User: My target is an archaeal iron-molybdenum cofactor-binding protein: MRIIVSTINGGIDDRVNQAFGRTPTFTIVDVENEEIVDVQVVQNPGYSQPRGAGVTAAQFCIDQGAEVVIAGHFGPNSYGVLQTAGIRMVSAPPTMTVREAVEAFLRGELQGAVTSPGRHGGSHGRGMGRGMGGR

The starting design is a 78-residue minibinder: SMTPGEQARERLEQFRQALLAELRRSGTVSPDEYERLQKQADFIESVLKNVDEDDDIEGYIMLKVLVDLMDRIAEKNQ

Predicted starting complex, target first:
């Protein structure tokens, strides 16, 4: 399994970067039998893009054979591209290192990322807003 | 005459129609596969409706990236 993590400086002890598309580096972690067997740091080609950073970064992760991508959050364009490619997206807090995030993911302790729906009224709020108008 | 953006749109619409045709076939089966194909078709539709490659270079980059991705998916399925 190949997991790619957004990082600033990179490496297994660096922290998860919040931004996916504009992260300076990706840390590529290879996992076999639930153990980390390799760690690489690469530059994110999206970082230097004036426009389309998230889409470029997503394409790069696809090209690297990622099965899972971990970041703080994903923009809607990068989310759509990664989802179309069948790549699992996972959110991790900025307090976690790459090692901690990968290990938490392997234990099933991290949730799948969702793109922000743009309003606080998703499926939970719809019921309230609609309250079936009760009338 | 067709611009590169118009060519990309036409190709993405072809992919979208191919995905919709796959969803309509009898015996296309797993709920996970159905959901995956539906999400792909919905995303392509959203891009085609909301992207203006003439006024937005990021939109043009999106069209090109999606065409390349769909071409690679099509090659793997052959």
């Amino acid at each position: 399994m190949r997991i790619i993590v957004s990082t600033i400086n990179g490496g297994i002890d660096d922290r998860v970067n919040q931004a996916f598309g504009r992260t300076p580096t990706f840390t590529i972690v290879d996992v076999e039998n639930e153990e980390i067997v390799d760690v690489q740091v690469v530059q994110n080609p999206g970082y230097s893009q004036p426009r389309g950073a998230g889409v470029t970064a997503a394409q790069f992760c696809i090209d690297q054979g990622a099965e899972v991508v971990i970041a703080g959050h994903f923009g809607p364009n990068s989310y759509g591209v990664l989802q179309t490619a069948g790549i699992r997206m996972v959110s991790a807090p900025p307090t976690m290192t790459v090692r901690e995030a990968v290990e938490a993911f392997l234990r099933g302790e991290l949730q799948g990322a969702v793109t922000s729906p743009g309003r606080h009224g998703g499926s939970h709020g719809r019921g309230m807003g609609r309250g079936m108008g009760g009338r | 005459s067709m611009t590169p953006g118009e060519q990309a749109r036409e190709r993405l619409e072809q992919f979208r129609q191919a995905l919709l045709a796959e969803l309509r076939r009898s015996g296309t089966v797993s709920p996970d596969e159905y959901e995956r194909l539906q999400k792909q078709a919905d995303f392509i539709e959203s891009v085609l409706k909301n992207v203006d490659e003439d006024d937005d270079i990021e939109g043009y980059i999106m069209l090109k990236v999606l065409v390349d991705l769909m071409d690679r998916i099509a090659e793997k399925n052959q």

How does it sit on the target?

Advisor: All structures and effects on binding here are computed, so treat them as plausible estimates rather than measurements. From the binder's second helix, Lys39, Gln40 and Phe43 rest on the target helix spanning Gly80 to Thr84. From its third, Met62, Val65 and Leu69 cover a largely nonpolar patch including target Val55, Ile62 and Val81. Salt bridges flank this patch: binder Asp56 and Glu58 pair with target Arg51, and binder Arg72 with target Asp63.

User: What does Glu58Asn/Arg72Lys do?

Advisor: This candidate is expected to be a weaker binder than the start. Lys72 still pairs with target Asp63, but neutral Asn58 gives up the salt bridge to target Arg51, despite hydrogen bonding to the neighbouring Gly52 backbone. Binder Asp68 also loses its hydrogen bond to target Gln59.

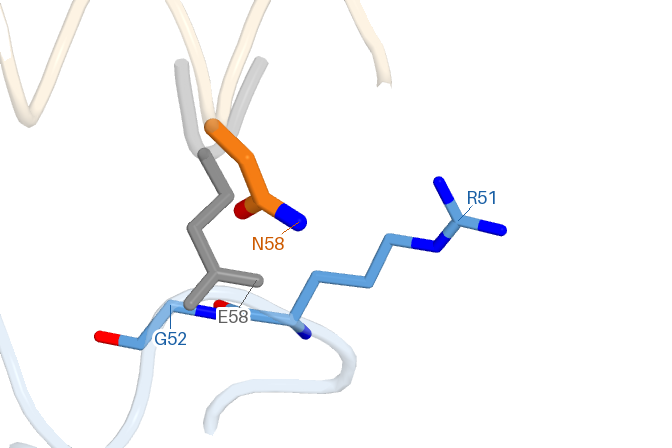
Glu58Asn beside target Arg51 and Gly52, with the old side chain overlaid in gray, the new one in orange and target residues in blue. Each close-up shows one of several predicted models, with close polar atoms joined by dashes; the text counts only contacts that most of the models share.

User: And Lys39Ala/Ile61Gln/Leu69Ile?

Advisor: A stronger binder is expected, making this the best design so far. Ile61 only grazed the target, whereas Gln61 lies against target Val55 and hydrogen bonds to Thr56. Ala39 mostly lets go of target Gln83, and Ile69 keeps leucine's partners. The new hydrogen bond may help, but no substitution is isolated.

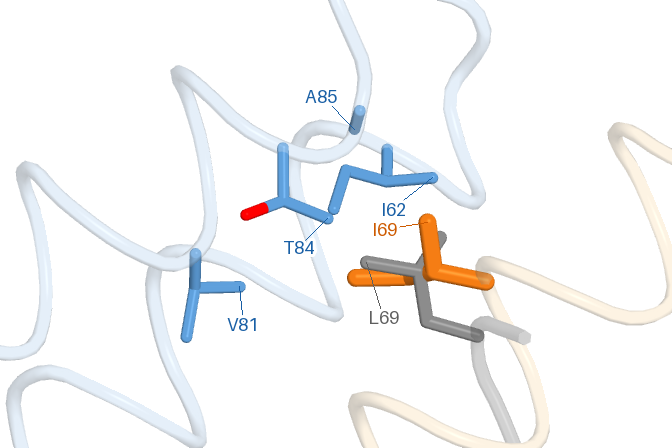
Leu69Ile among target Ile62, Val81, Thr84 and Ala85.

User: What about adding Gln40Leu/Phe43Leu?

Advisor: That is expected to be a much weaker binder, and it cannot be placed reliably on the target. Leucine cannot reproduce Gln40's hydrogen bond to the target Thr84 backbone, and it lacks the flat ring Phe43 lays over target Gly80. Either loss could matter.

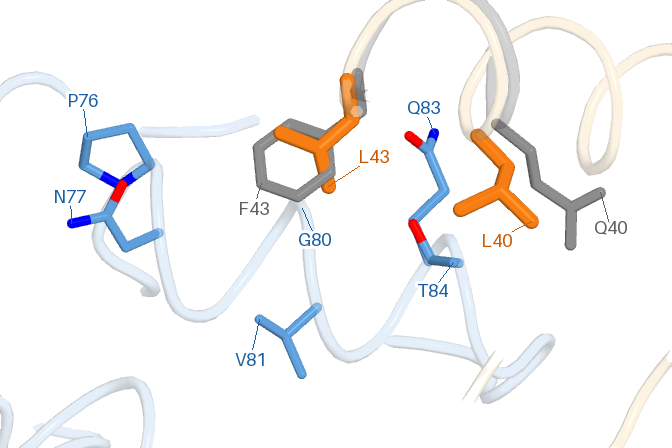
Gln40Leu/Phe43Leu overlaid on the earlier pose, near target Gly80, Val81 and Thr84.

User: And Gln40Leu/Phe43Leu/Gln61Leu?

Advisor: Again a much weaker binder is expected, with no dependable placement. The additional leucine also removes the amide that bonded to target Thr56.

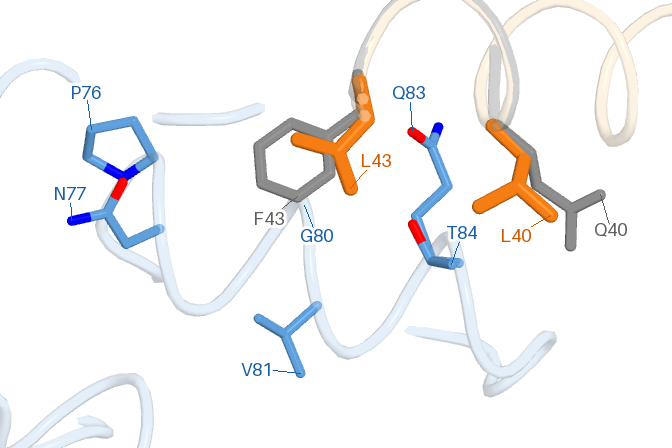
Gln40Leu/Phe43Leu from this candidate on the earlier pose, by target Gly80 and Thr84.

User: What about just Phe43Leu/Gln61Leu?

Advisor: This too is expected to be a far weaker binder, and its position remains uncertain. Keeping Gln40 is not enough, suggesting that the binder needs Phe43, Gln61 or both.

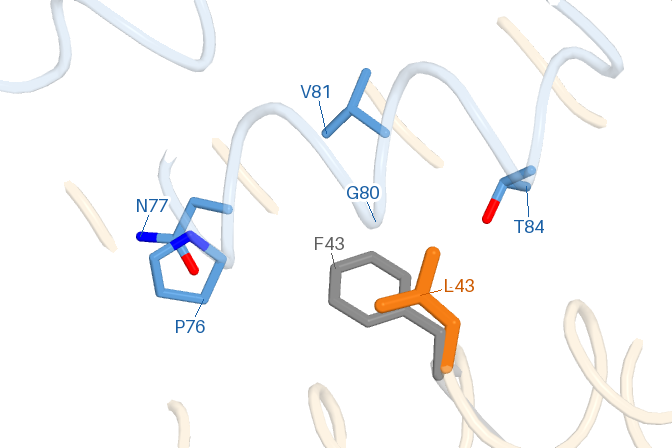
Phe43Leu laid onto the earlier pose, near target Asn77, Gly80 and Val81.

User: How does Glu35Ala/Gln40Arg fare?

Advisor: It is expected to be a stronger binder, and both substitutions carry forward. Arg40 retains glutamine's packing and backbone hydrogen bond at target Thr84, while the binder shifts and its Val65 reaches target Val81. Position 35 makes no lasting contact, though its contribution cannot be excluded.

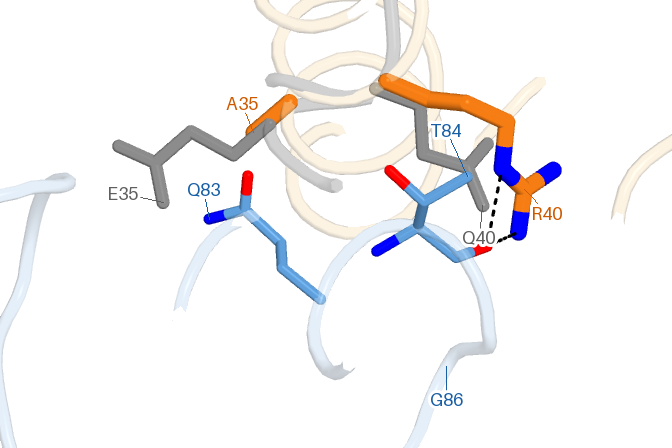
Glu35Ala/Gln40Arg with target Gln83, Thr84 and Gly86.

User: And Gly5Lys/Ile57Pro?

Advisor: The pair is expected to make a stronger binder and joins the best design so far. Neither position steadily touches the target. Binder Met62 gains contact with target Val55, while binder Glu58 leaves target Gly52. Replacing a helical glycine and putting proline at a helix's start might steady the fold.

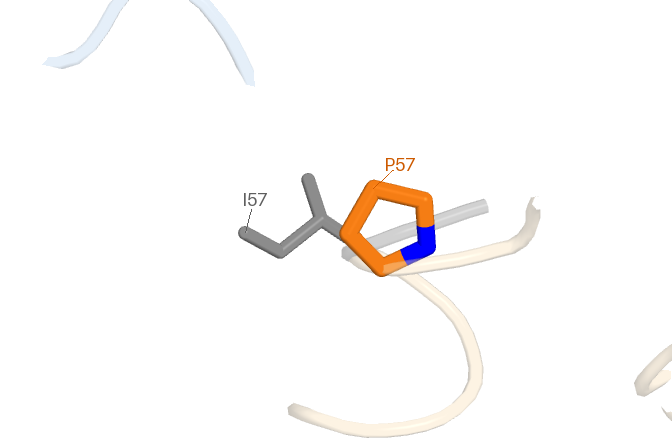
Ile57Pro with the old binder overlaid, and no target residue near enough to draw.

User: What does Leu37Thr/Val65Leu do?

Advisor: Predicted binding is about the same, so neither is kept. Leu65 holds target Gln59 and Val81, but the pose shifts, and both it and binder Met62 lose target Val55. Position 37 stays outside the interface.

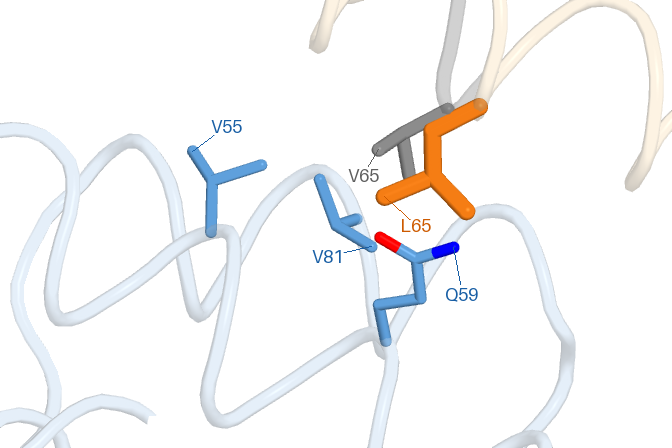
Val65Leu beside target Val55, Gln59 and Val81.

User: And Leu19His/Glu53Asn?

Advisor: A weaker binder is expected. Neither position has a steady target partner before or after, so contacts do not explain it.

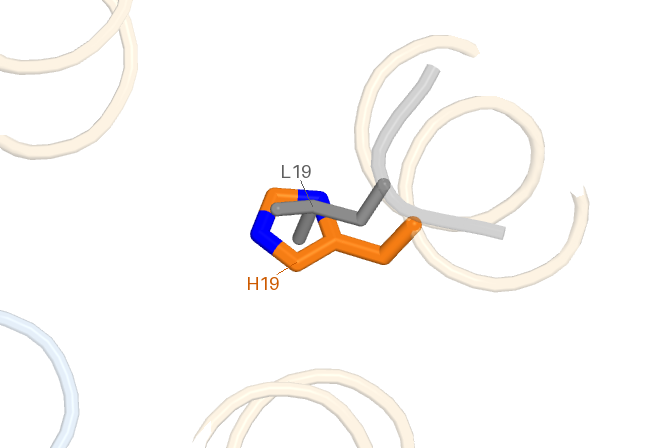
Leu19His, with no target residue close enough to show.

User: How about Arg36Glu/Val65Leu?

Advisor: This candidate is expected to be a much weaker binder. The pose shifts and Leu65 again misses target Val55. Since that substitution was tolerated alongside Leu37Thr, suspicion falls on the charge reversal at binder position 36, although it has no steady target contact.

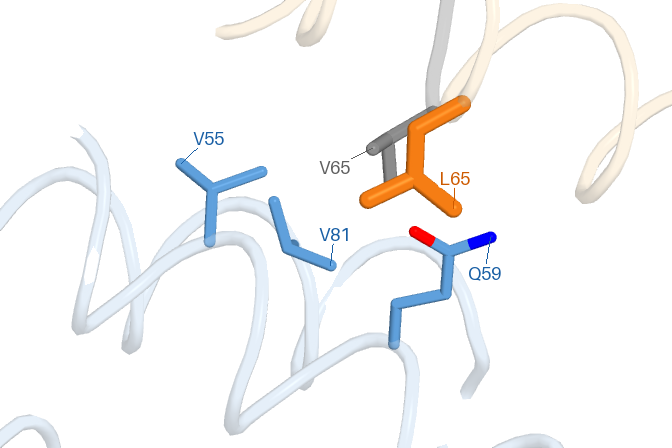
Val65Leu in this candidate, with target Val55, Gln59 and Val81.

User: And Ala39Tyr/Glu58Tyr?

Advisor: The expectation is a weaker binder. Tyr39 reaches beyond target Gln83 to Tyr79 and Gly80, while Tyr58 trades target Arg51 for Gly52. New polar contacts also form elsewhere with target Gln83 and Arg51. Added contacts evidently need not help, and losing the negative charge at binder position 58 may outweigh them.

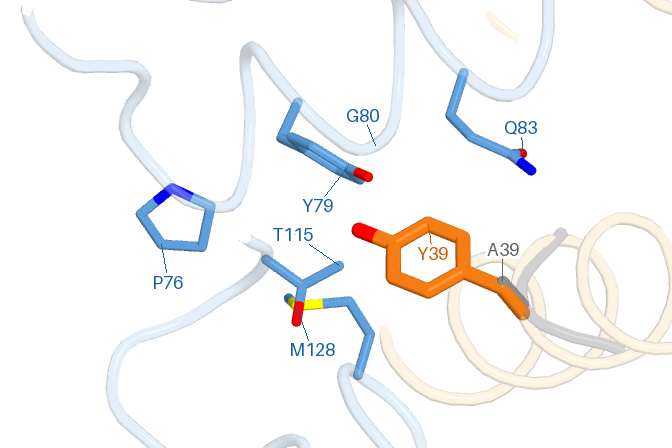
Ala39Tyr with the old binder overlaid, near target Tyr79, Gly80 and Gln83.

User: What about Glu58His/Gln61His?

Advisor: It is expected to be a weaker binder. His58 only brushes target Arg51, and His61 stays against target Val55 without bonding to Thr56. Binder Val65 also loses target Val81. Histidine may lack the reach or geometry these sites favor.

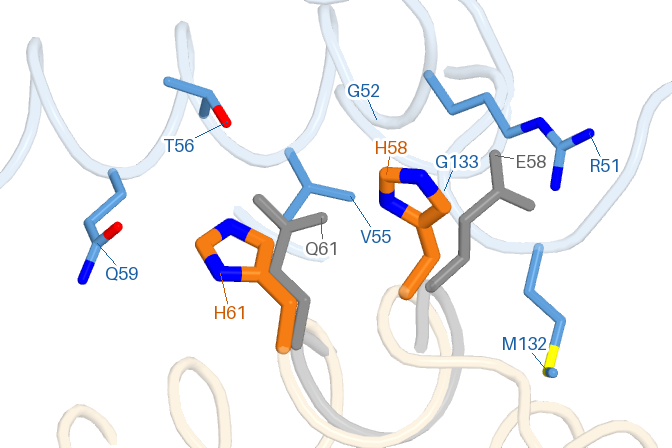
Glu58His/Gln61His near target Arg51, Gly52, Val55 and Thr56.

User: And Arg40Asn/Gln61Phe?

Advisor: Here a far weaker binder is expected. The shorter Asn40 scarcely reaches target Thr84, and Phe61 touches target Val55 but cannot bond to Thr56. Losing both hydrogen bonds is a likely cause, despite a new contact between binder Met70 and target Thr84.

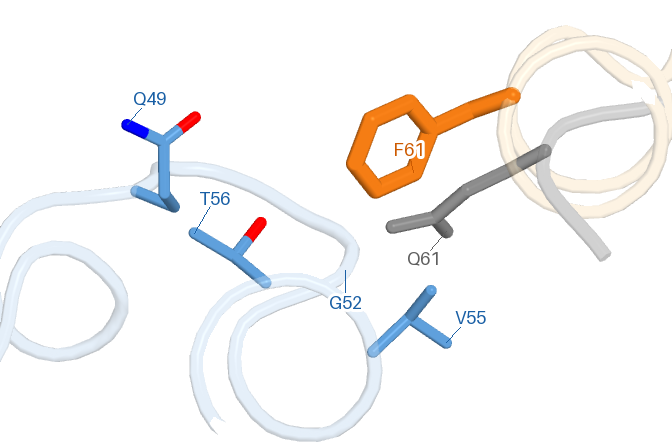
Gln61Phe beside target Gly52, Val55 and Thr56.

User: What does Arg40Leu/Asp52Thr do?

Advisor: It is expected to yield a much weaker binder. Leu40 still touches target Thr84 but has no side-chain donor for its backbone. That probably matters, although the loop substitution, away from the interface, could contribute.

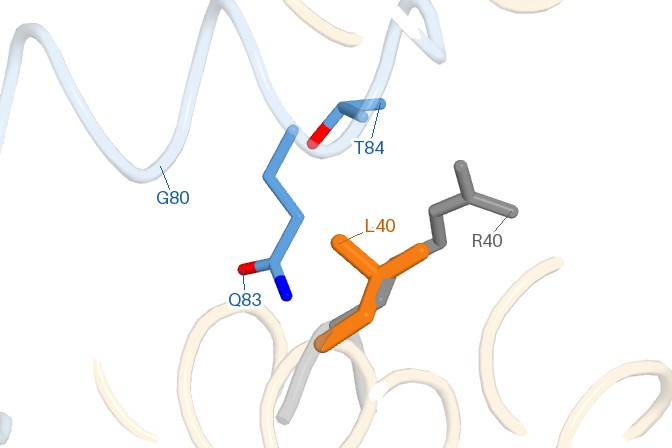
Arg40Leu with the old binder overlaid, by target Gly80, Gln83 and Thr84.

User: And Asn50Leu/Arg72Ser?

Advisor: This is expected to be a weaker binder. Short, neutral Ser72 loses the salt bridge to target Asp63, a plausible explanation given that binder position 50 makes no steady contact.

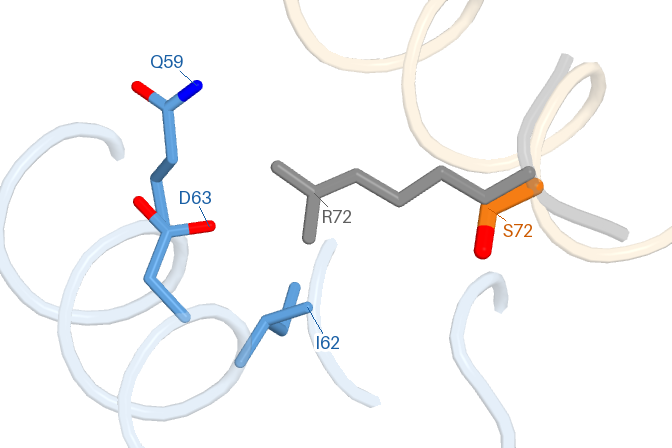
Arg72Ser near target Gln59, Ile62 and Asp63.

User: How about Ala8Leu/Glu53Asn/Met62Leu?

Advisor: A comparable binder is expected, and the best design so far stands. Leu62 keeps target Val55 and Asn77 but loses Val81, while binder Phe43 picks up target Asn77, perhaps compensating. The other two substituted positions remain outside the interface.

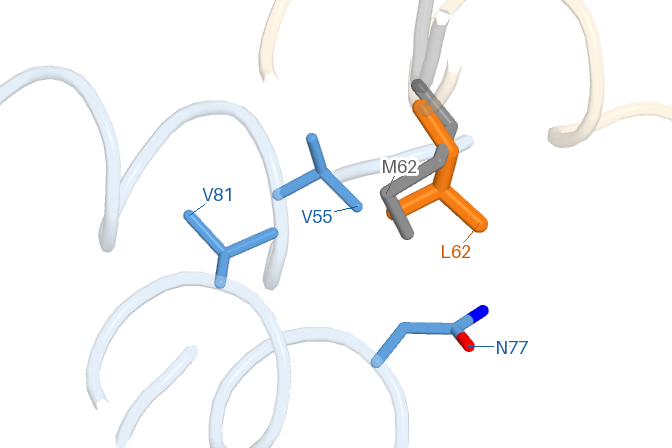
Met62Leu with target Val55, Asn77 and Val81.

User: And Gly59Pro/Met62Leu/Val65Leu?

Advisor: That combination is expected to be a far weaker binder. Leu62 loses target Val81, and Leu65 loses target Val55. Each leucine was tolerated in another candidate, so their losses may compound, or Pro59, which has no steady target contact, may distort the binder's third helix.

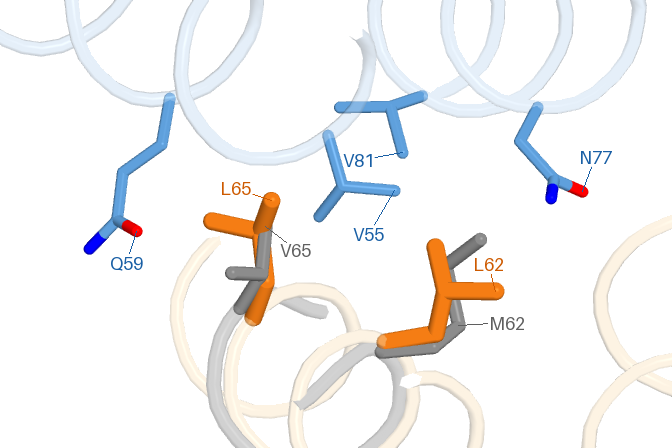
Met62Leu/Val65Leu beside target Val55, Gln59, Asn77 and Val81.

User: What about Arg40Leu/Phe43Leu/Ile69Leu?

Advisor: A much weaker binder is expected. Leu40 drops the hydrogen bond to target Thr84, Leu43 loses target Val81, and Leu69 keeps only target Ala85. The binder shifts and its Arg36 bonds to the Thr84 backbone instead, apparently without making up the difference.

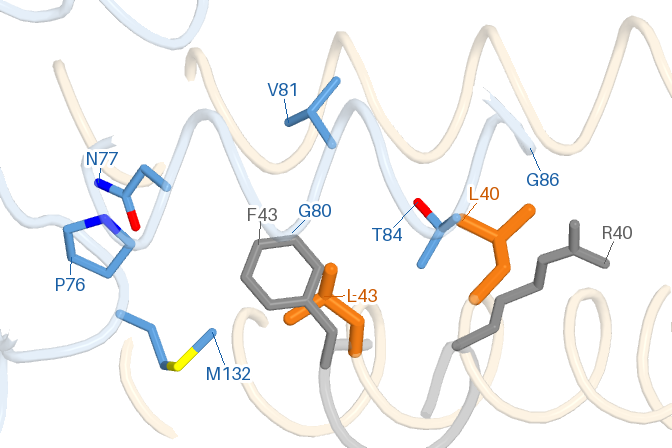
Arg40Leu/Phe43Leu near target Gly80, Val81 and Thr84.

User: Which design comes out best overall?

Advisor: The one carrying Gly5Lys/Glu35Ala/Lys39Ala/Gln40Arg/Ile57Pro/Ile61Gln/Leu69Ile. It is expected to be a much stronger binder than the start, and its interface is predicted with confidence.

Its sequence is: SMTPKEQARERLEQFRQALLAELRRSGTVSPDEYARLQARADFIESVLKNVDEDDDPEGYQMLKVLVDIMDRIAEKNQ

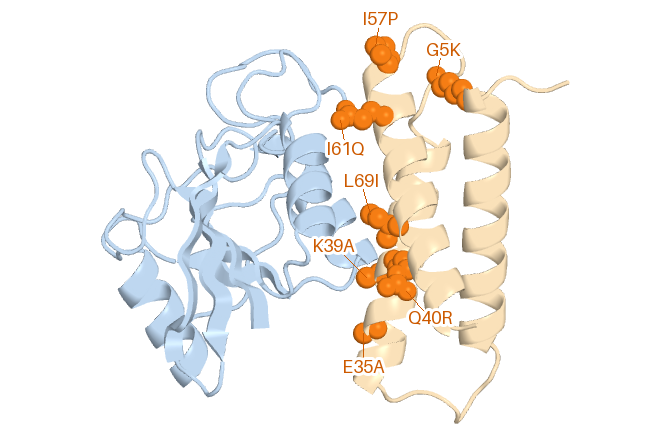
The final complex, with the target pale blue, the binder pale orange and side chains that differ from the start as orange spheres.

User: What does this target want from a binder?

Advisor: The predictions favor a nonpolar centre bordered by specific polar contacts. Binder Phe43 covers target Gly80 and Val81, where glycine leaves room for a ring. Binder Met62, Val65, Leu66 and Ile69 cover the surface around target Val55, Ile62, Val81 and Thr84, with little Ala39 beside target Gln83.

At the border, they favor a long hydrogen-bond donor like Arg40 for the target Thr84 backbone, Gln61 for target Thr56, acidic Glu58 near target Arg51, and basic Arg72 opposite target Asp63.

They disfavor candidates that strip away those polar groups, put leucine at binder position 43, or include Arg36Glu or Gly59Pro. Leucine at binder position 62 or 65 appears tolerable but brings no evident gain. Because every candidate combines substitutions, each single-position preference remains an inference.